Researcher: The target is a YlxR domain-containing protein from an unclassified Arthrobacter, possibly just one domain of it, and the binder is a nanobody.

Target sequence: MAAQDSSAHAELTLPNPAVRTCIGCRKATARDQLIRLVRSTNGTGETVALVDVQARMPGRGAWLHPGLECWRLAIKRRAIGRALPGVTNVHAVELFAEEGLPTQA

Starting design: QVQLQESGGGLVQPGGSLRLSCAASGLTRGIYIMSWYRQAPGKERELVATTYLSSPATQYADSVKGRFTISRDNAKNTVSLQMNSLKPEDTAVYYCNLLDVRNGIVEEYWGQGTQVTVSS

Structure prediction before any mutation:
Amino acid sequence: MAAQDSSAHAELTLPNPAVRTCIGCRKATARDQLIRLVRSTNGTGETVALVDVQARMPGRGAWLHPGLECWRLAIKRRAIGRALPGVTNVHAVELFAEEGLPTQA
Amino acid sequence: QVQLQESGGGLVQPGGSLRLSCAASGLTRGIYIMSWYRQAPGKERELVATTYLSSPATQYADSVKGRFTISRDNAKNTVSLQMNSLKPEDTAVYYCNLLDVRNGIVEEYWGQGTQVTVSS
């Protein structure tokens, strides 16, 4: 929870129910600056992670900064399955990381 | 440009079935998420079912699980909603929704809606 020396901001010092922790980098951030993932099922009964672009889907959410580094870390470290128990398929998240995230020039 | 055409609404008795369809045109390369929403009189619009065109994943509102099935025909870029065991509380205007997501930009498209009325 302590601010990291290299770019931390103090917004977390106030209780704010609209703050979530990015599952990639583990930093607490305003919810409107994060992309939501949710758990669902596919047509074969597999438990999957989906990207909830507008934060409208029901259920427990996991949250990521809209940058490839946080998504790559979450996928590599299997943080999605820890945050959304039972998820065994992250294919939709991987596709989103390839095409849906902002690109940095 | 993306256009959505909905069809299949109507009046049915409780326990009946309807099949809604939404045909999308003007799609190019990208991530497309298609959903059905509904809005009953005096209520907020709510998500009913969602599917990804690029991945075989679906999600349903709890109130329709087991009764409604969303399906895709990727050759025609069409999403259908099979509604079985209809109840009066399913009465609403049903809207097709498409999200076109590219490089962090989200464009949202809506159909004009189709009325579903479940009444004895």

How does the nanobody sit?

Modeller: Every structure and outcome here comes from a prediction model's assessment of the interface, with no laboratory measurement behind it. Numbering runs sequentially along each chain, without an antibody scheme.

The binder's CDR1 meets a target helix, with Ile31 against Phe96 and Glu99, and Arg29 in a salt bridge with Glu99. In CDR2, Tyr52 and Ala57 rest on the target's Leu50, while Thr58 hydrogen-bonds to the strand at Ser40 and Thr41. CDR3 lays Leu99, Val101 and Val106 against the target's Gln54, Phe96 and Val53 respectively, and its Glu108 engages Gln54 and Arg56. The framework joins in too, with Tyr37 at the target's Arg56 and Leu47 at Met57.

Researcher: What does P56D/N103R do?

Modeller: The pair is predicted to be helpful and becomes the baseline. In CDR2, Pro56 only grazed the target's Asn42 and Gly43, whereas Asp56 hydrogen-bonds to the Gly43 backbone. Replacing proline frees a backbone NH, which may matter here. In CDR3, Arg103 keeps the backbone bond to the target's Glu99 and adds contact with Thr103. This variant cannot divide the credit between the mutations.

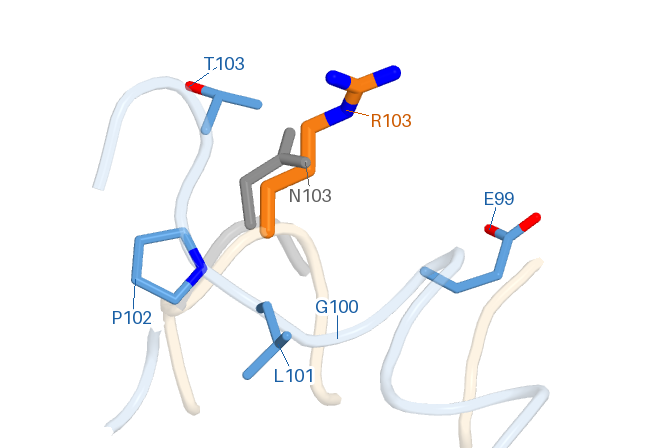
N103R beside target Glu99, Gly100 and Thr103, with the old side chain gray, the new one orange and target residues blue. In every panel, a dashed line is a polar contact in that particular model; a bond that most other predictions lack is treated as absent in the text.

Researcher: And E108F, in CDR3?

Modeller: That is predicted to be very harmful, so the baseline stays. The binder's Glu108 was hydrogen-bonded to the target's Gln54, and with phenylalanine the model finds no reliable placement for the nanobody. A nonpolar ring cannot replace that bond and probably suits this polar patch poorly.

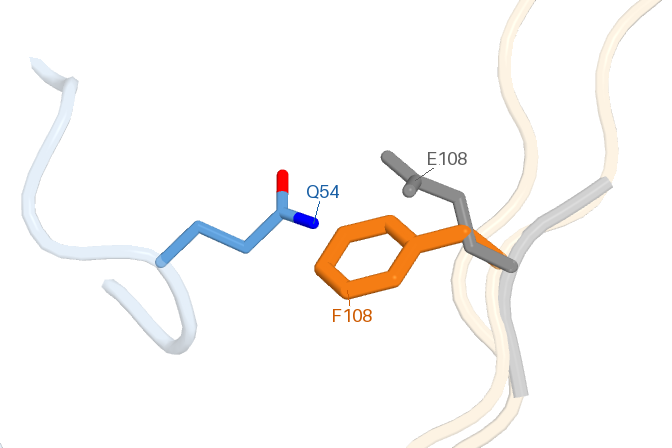
E108F laid onto the earlier design's pose, near target Gln54.

Researcher: How about I31V/Y32Q/S55P?

Modeller: Together they are predicted to be helpful, and all are carried forward. In CDR1, Val31 touches the target's Leu95, Phe96 and Glu99 just as isoleucine did, and position 32 has no lasting contact either way. In CDR2, Ser55 merely brushed the target's Leu50, but Pro55 settles against His91, Ala92 and Leu95 on the helix. The binder's Asp56 also gains Asn42, while Tyr52 loses its packing with Val51 and Ala57 with Leu50. The proline's nonpolar ring is a plausible source of the gain, though it isn't isolated.

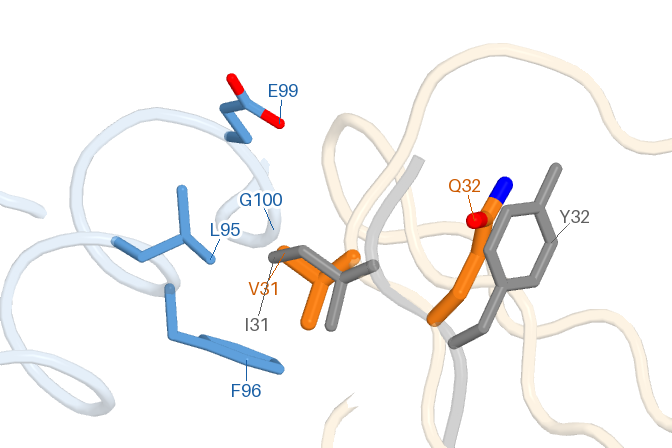
I31V and Y32Q with target Leu95, Phe96 and Glu99.

Researcher: What happens with V106F?

Modeller: It is predicted to be harmful and is dropped. This CDR3 position leans on the target's Val53 before and after. The larger ring finds no new partner, so perhaps it adds bulk where valine already fits.

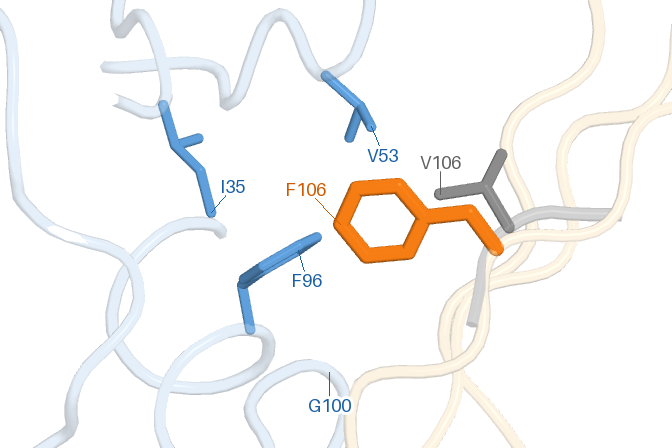
V106F with target Ile35, Val53 and Phe96.

Researcher: And V101K, in the same loop?

Modeller: The lysine is predicted to be severely harmful, and valine stays. The binder's Val101 nestles among the target's Val53, Phe96 and Gly100, while the variant cannot be positioned with confidence. Burying a long, charged side chain in that nonpolar spot is the likely problem.

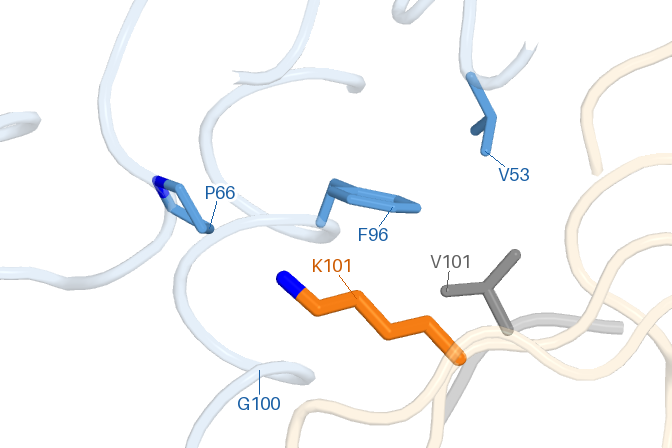
V101K with target Val53, Pro66, Phe96 and Gly100.

Researcher: What about Y52F/S54G/R103Y?

Modeller: This set is predicted to be very harmful, and none of it is kept. Without the tyrosine hydroxyl, the binder's Phe52 loses the hydrogen bond to the target's Val51 backbone, although it touches Leu50, Val51 and Ala92. Gly54 gives up serine's faint contact with the target's Leu95. Tyr103 retains the backbone bond to Glu99 and lies against Glu99 and Thr103, but lacks arginine's charge. Lost polar interactions or a floppier CDR2 could be responsible, and the variant cannot separate them.

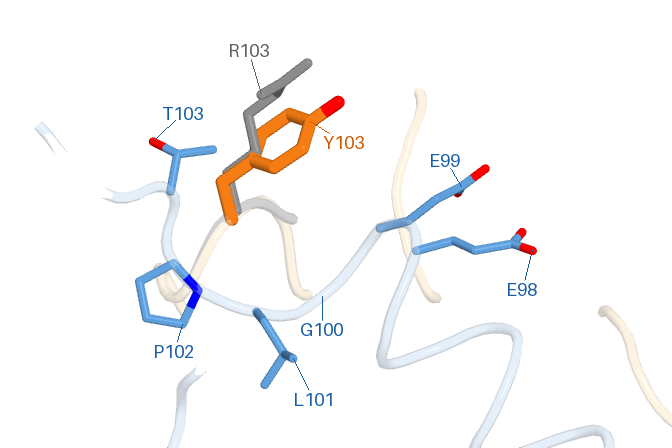
R103Y with target Glu98, Glu99 and Thr103.

Researcher: How does D100N fare?

Modeller: It is predicted to be helpful, giving a new baseline. Neither aspartate nor asparagine at this CDR3 position touches the target consistently. Elsewhere, the binder's Arg29 regains its salt bridge with the target's Glu99, and Val31 loses contact with that glutamate. The effect looks indirect: removing a negative charge may ease the approach to the helix's acidic end, or alter the loop's shape.

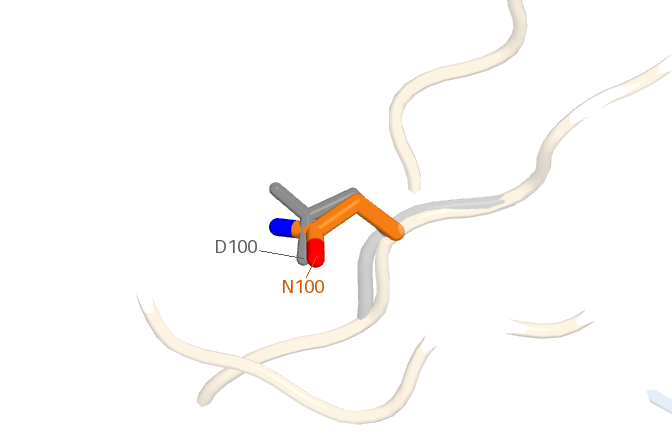
D100N, with no target residue close enough to be drawn.

Researcher: What does V31D do in CDR1?

Modeller: A strongly harmful effect is predicted, so Val31 remains. Valine covers the target's Leu95 and Phe96, whereas aspartate keeps only Phe96. CDR2 shifts as well: Asp56 and Thr58 lose hydrogen bonds to the target's Gly43 and Thr41, and Tyr52 trades Ala92 for Val51. A carboxylate is probably a poor partner for this hydrophobic helix face.

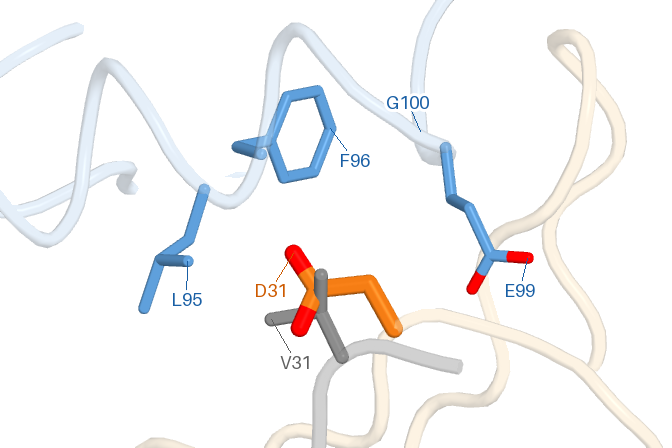
V31D with target Leu95, Phe96 and Glu99.

Researcher: And R103N, restoring the starting residue?

Modeller: The reversal is predicted to be harmful, and arginine is retained. Both residues make the backbone bond to the target's Glu99, and asparagine even picks up Thr103, so the contacts don't explain the loss. Arginine's positive charge may complement the nearby acidic residues.

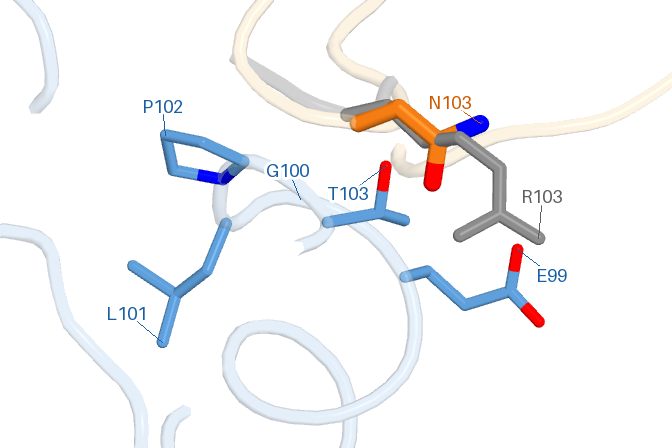
R103N with target Glu99, Gly100 and Thr103.

Researcher: What comes of Y52L/T58V/E108G?

Modeller: The combination is predicted to be very harmful and is discarded. The binder's Leu52 still touches the target's Leu50 and Ala92 but cannot hydrogen-bond to Val51. Val58 keeps the backbone pairing with Thr41 and adds a bond to Ser40, while losing threonine's side-chain bond to Thr41. Gly108 abandons the Gln54 hydrogen bond and the Arg56 salt bridge, and the binder's Ile33 gains Val53. Losing the glutamate is a reasonable suspect given E108F, but the other mutations may contribute.

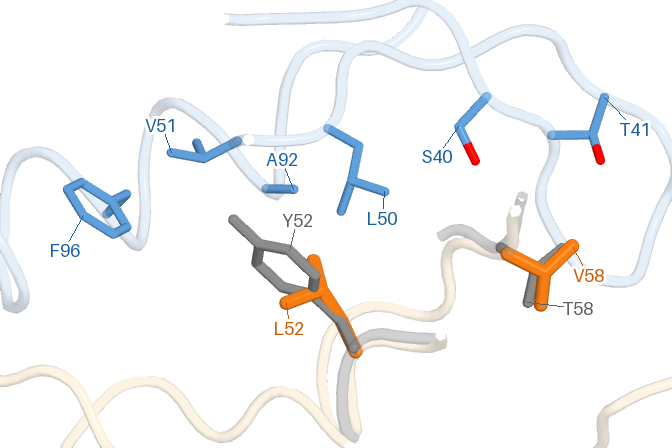
Y52L and T58V with target Ser40, Thr41, Leu50, Val51 and Ala92.

Researcher: What about E108R by itself?

Modeller: Arginine there is predicted to be highly harmful, so the baseline keeps Glu108. The bonds to the target's Gln54 and Arg56 give way to a glancing touch on Gln54. Other contacts rearrange, with the binder's Pro55 leaving His91 and Tyr52 moving from Ala92 to Met57. Repulsion from Arg56 is plausible, and since phenylalanine, glycine and arginine all lack the carboxylate, that group appears to be what this site favors.

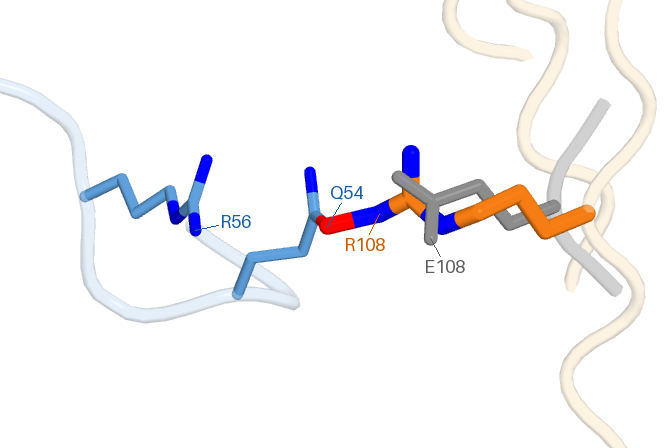
E108R with target Gln54 and Arg56.

Researcher: And V31S?

Modeller: This mutation is predicted to be very harmful, and it is not adopted. Serine lets go of the target's Leu95 and Phe96 and only skims Glu99. As with aspartate, the binder's Asp56 and Thr58 lose hydrogen bonds to Gly43 and Thr41. Serine is neutral, so the shared problem seems to be the loss of a hydrophobic side chain that also helps seat CDR2.

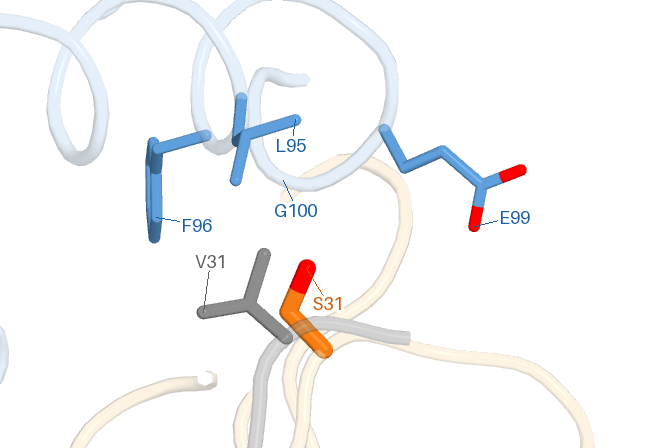
V31S with target Leu95, Phe96 and Glu99.

Researcher: How do L99I/R103F behave together?

Modeller: They are predicted to be strongly harmful, leaving the baseline unchanged. In CDR3, Ile99 touches the target's Val53 and Gln54, as leucine did. Phe103 keeps the backbone bond to Glu99 and adds contact with Glu99 and Thr103, much as tyrosine did. The contacts don't account for the drop, though arginine's charge is again missing.

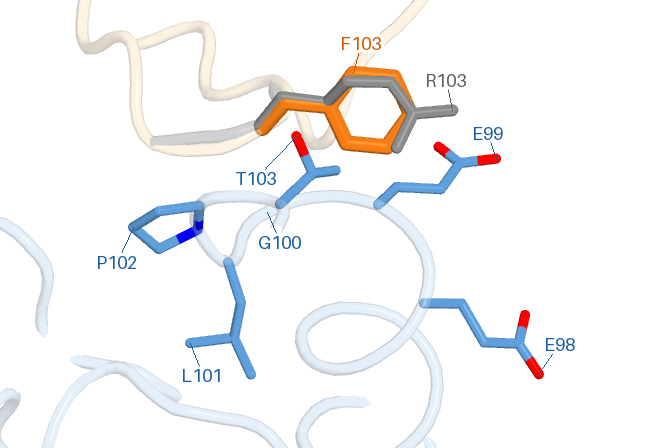
R103F with target Glu98, Glu99 and Thr103.

Researcher: And L99I alone?

Modeller: It is predicted to be harmful, though less so than the pair, and leucine stays. The target partners remain Val53 and Gln54, and the binder's Arg103 gains Thr103, so no lost contact explains it. Isoleucine branches nearer the backbone and may fit less comfortably. The comparison suggests that R103F added a cost of its own.

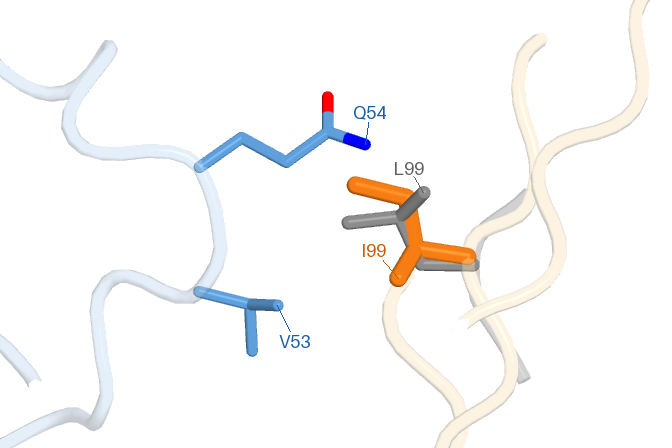
L99I with target Val53 and Gln54.

Researcher: What does Y52Q do in CDR2?

Modeller: Glutamine is predicted to be helpful and enters the baseline. The binder's Tyr52 touched the target's Leu50 and Ala92 and hydrogen-bonded to the Val51 backbone. Gln52 keeps only Ala92, and Thr58 loses its side-chain bond to Thr41. The contacts don't explain the gain, although a slimmer, flexible residue might let the loop settle more easily. It also weakens the idea that losing the Val51 bond drove the results with Phe52 and Leu52.

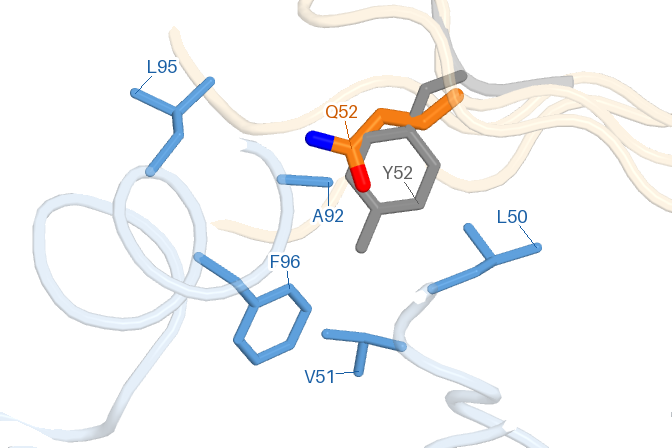
Y52Q with target Leu50, Val51 and Ala92.

Researcher: What about R29P/Q52Y?

Modeller: That variant is predicted to be harmful and is set aside. In CDR1, Arg29 by now only brushes the target's Glu99, and proline makes no lasting contact. Tyr52 recovers Leu50 and the Val51 bond, and Thr58 regains its side-chain bond to Thr41. Undoing the helpful glutamine could be enough to explain the result, so the proline's own effect is unclear.

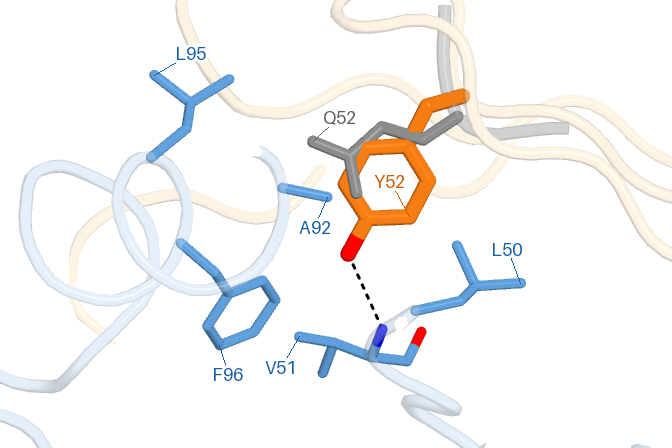
Q52Y with target Leu50, Val51 and Ala92.

Researcher: And G104F, in CDR3?

Modeller: The prediction is that it is very harmful, so glycine stays. The binder's Phe104 preserves the backbone bond to the target's Gly100 and reaches Pro66 and Pro102, but the neighboring Arg102 loses its salt bridge with Glu99. Glycine may permit a turn that a bulky residue distorts.

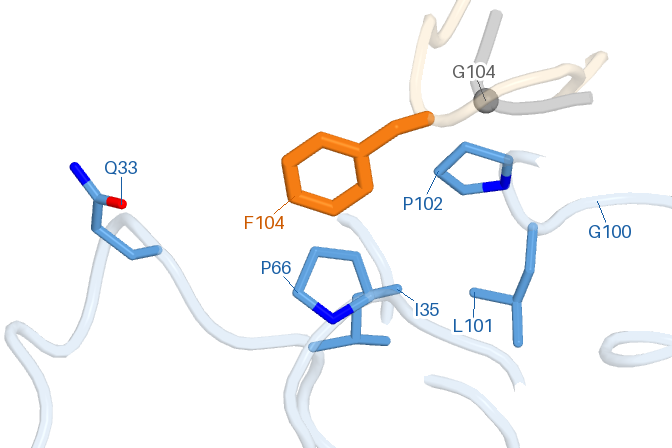
G104F with target Pro66, Gly100 and Pro102.

Researcher: Which design comes out best overall?

Modeller: The one carrying I31V/Y32Q/Y52Q/S55P/P56D/D100N/N103R. It is predicted to be much better than the start, with a confidently modelled interface.

Final design: QVQLQESGGGLVQPGGSLRLSCAASGLTRGVQIMSWYRQAPGKERELVATTQLSPDATQYADSVKGRFTISRDNAKNTVSLQMNSLKPEDTAVYYCNLLNVRRGIVEEYWGQGTQVTVSS

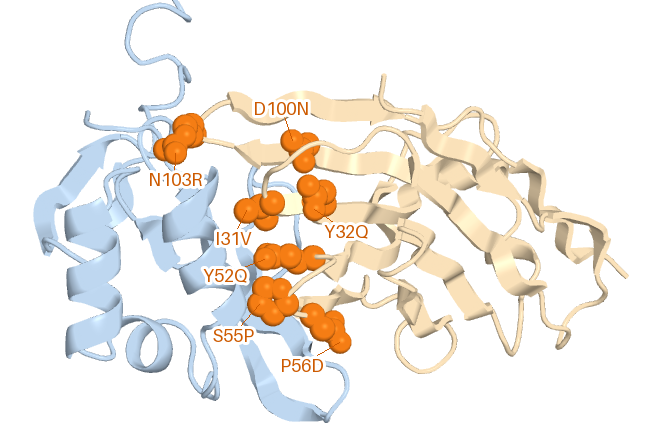
The whole final complex, with the target pale blue, the binder pale orange and side chains that differ from the start as orange spheres.

Researcher: So what does this target want from a binder?

Modeller: The predictions favor compact hydrophobic side chains on its nonpolar surfaces: binder Val31 against Leu95 and Phe96, Val101 among Val53, Phe96 and Gly100, and Val106 and Leu99 beside Val53. They favor an acid at binder position 108, facing the target's Gln54 and Arg56. Near the target's Glu99, they prefer arginine at 103, neutral asparagine over aspartate at 100, and glycine at 104, with the binder's Arg102 supplying a salt bridge.

In CDR2, glutamine is preferred to tyrosine at 52. Pro55 against the helix and Asp56 at the target's Gly43 belong to the favored design, though each arrived with other mutations.

The predictions argue against polar or charged residues at binder position 31, lysine at 101, isoleucine at 99, losing the charge at 103 or 108, and aromatic bulk at 104 or 106, even when it adds contacts.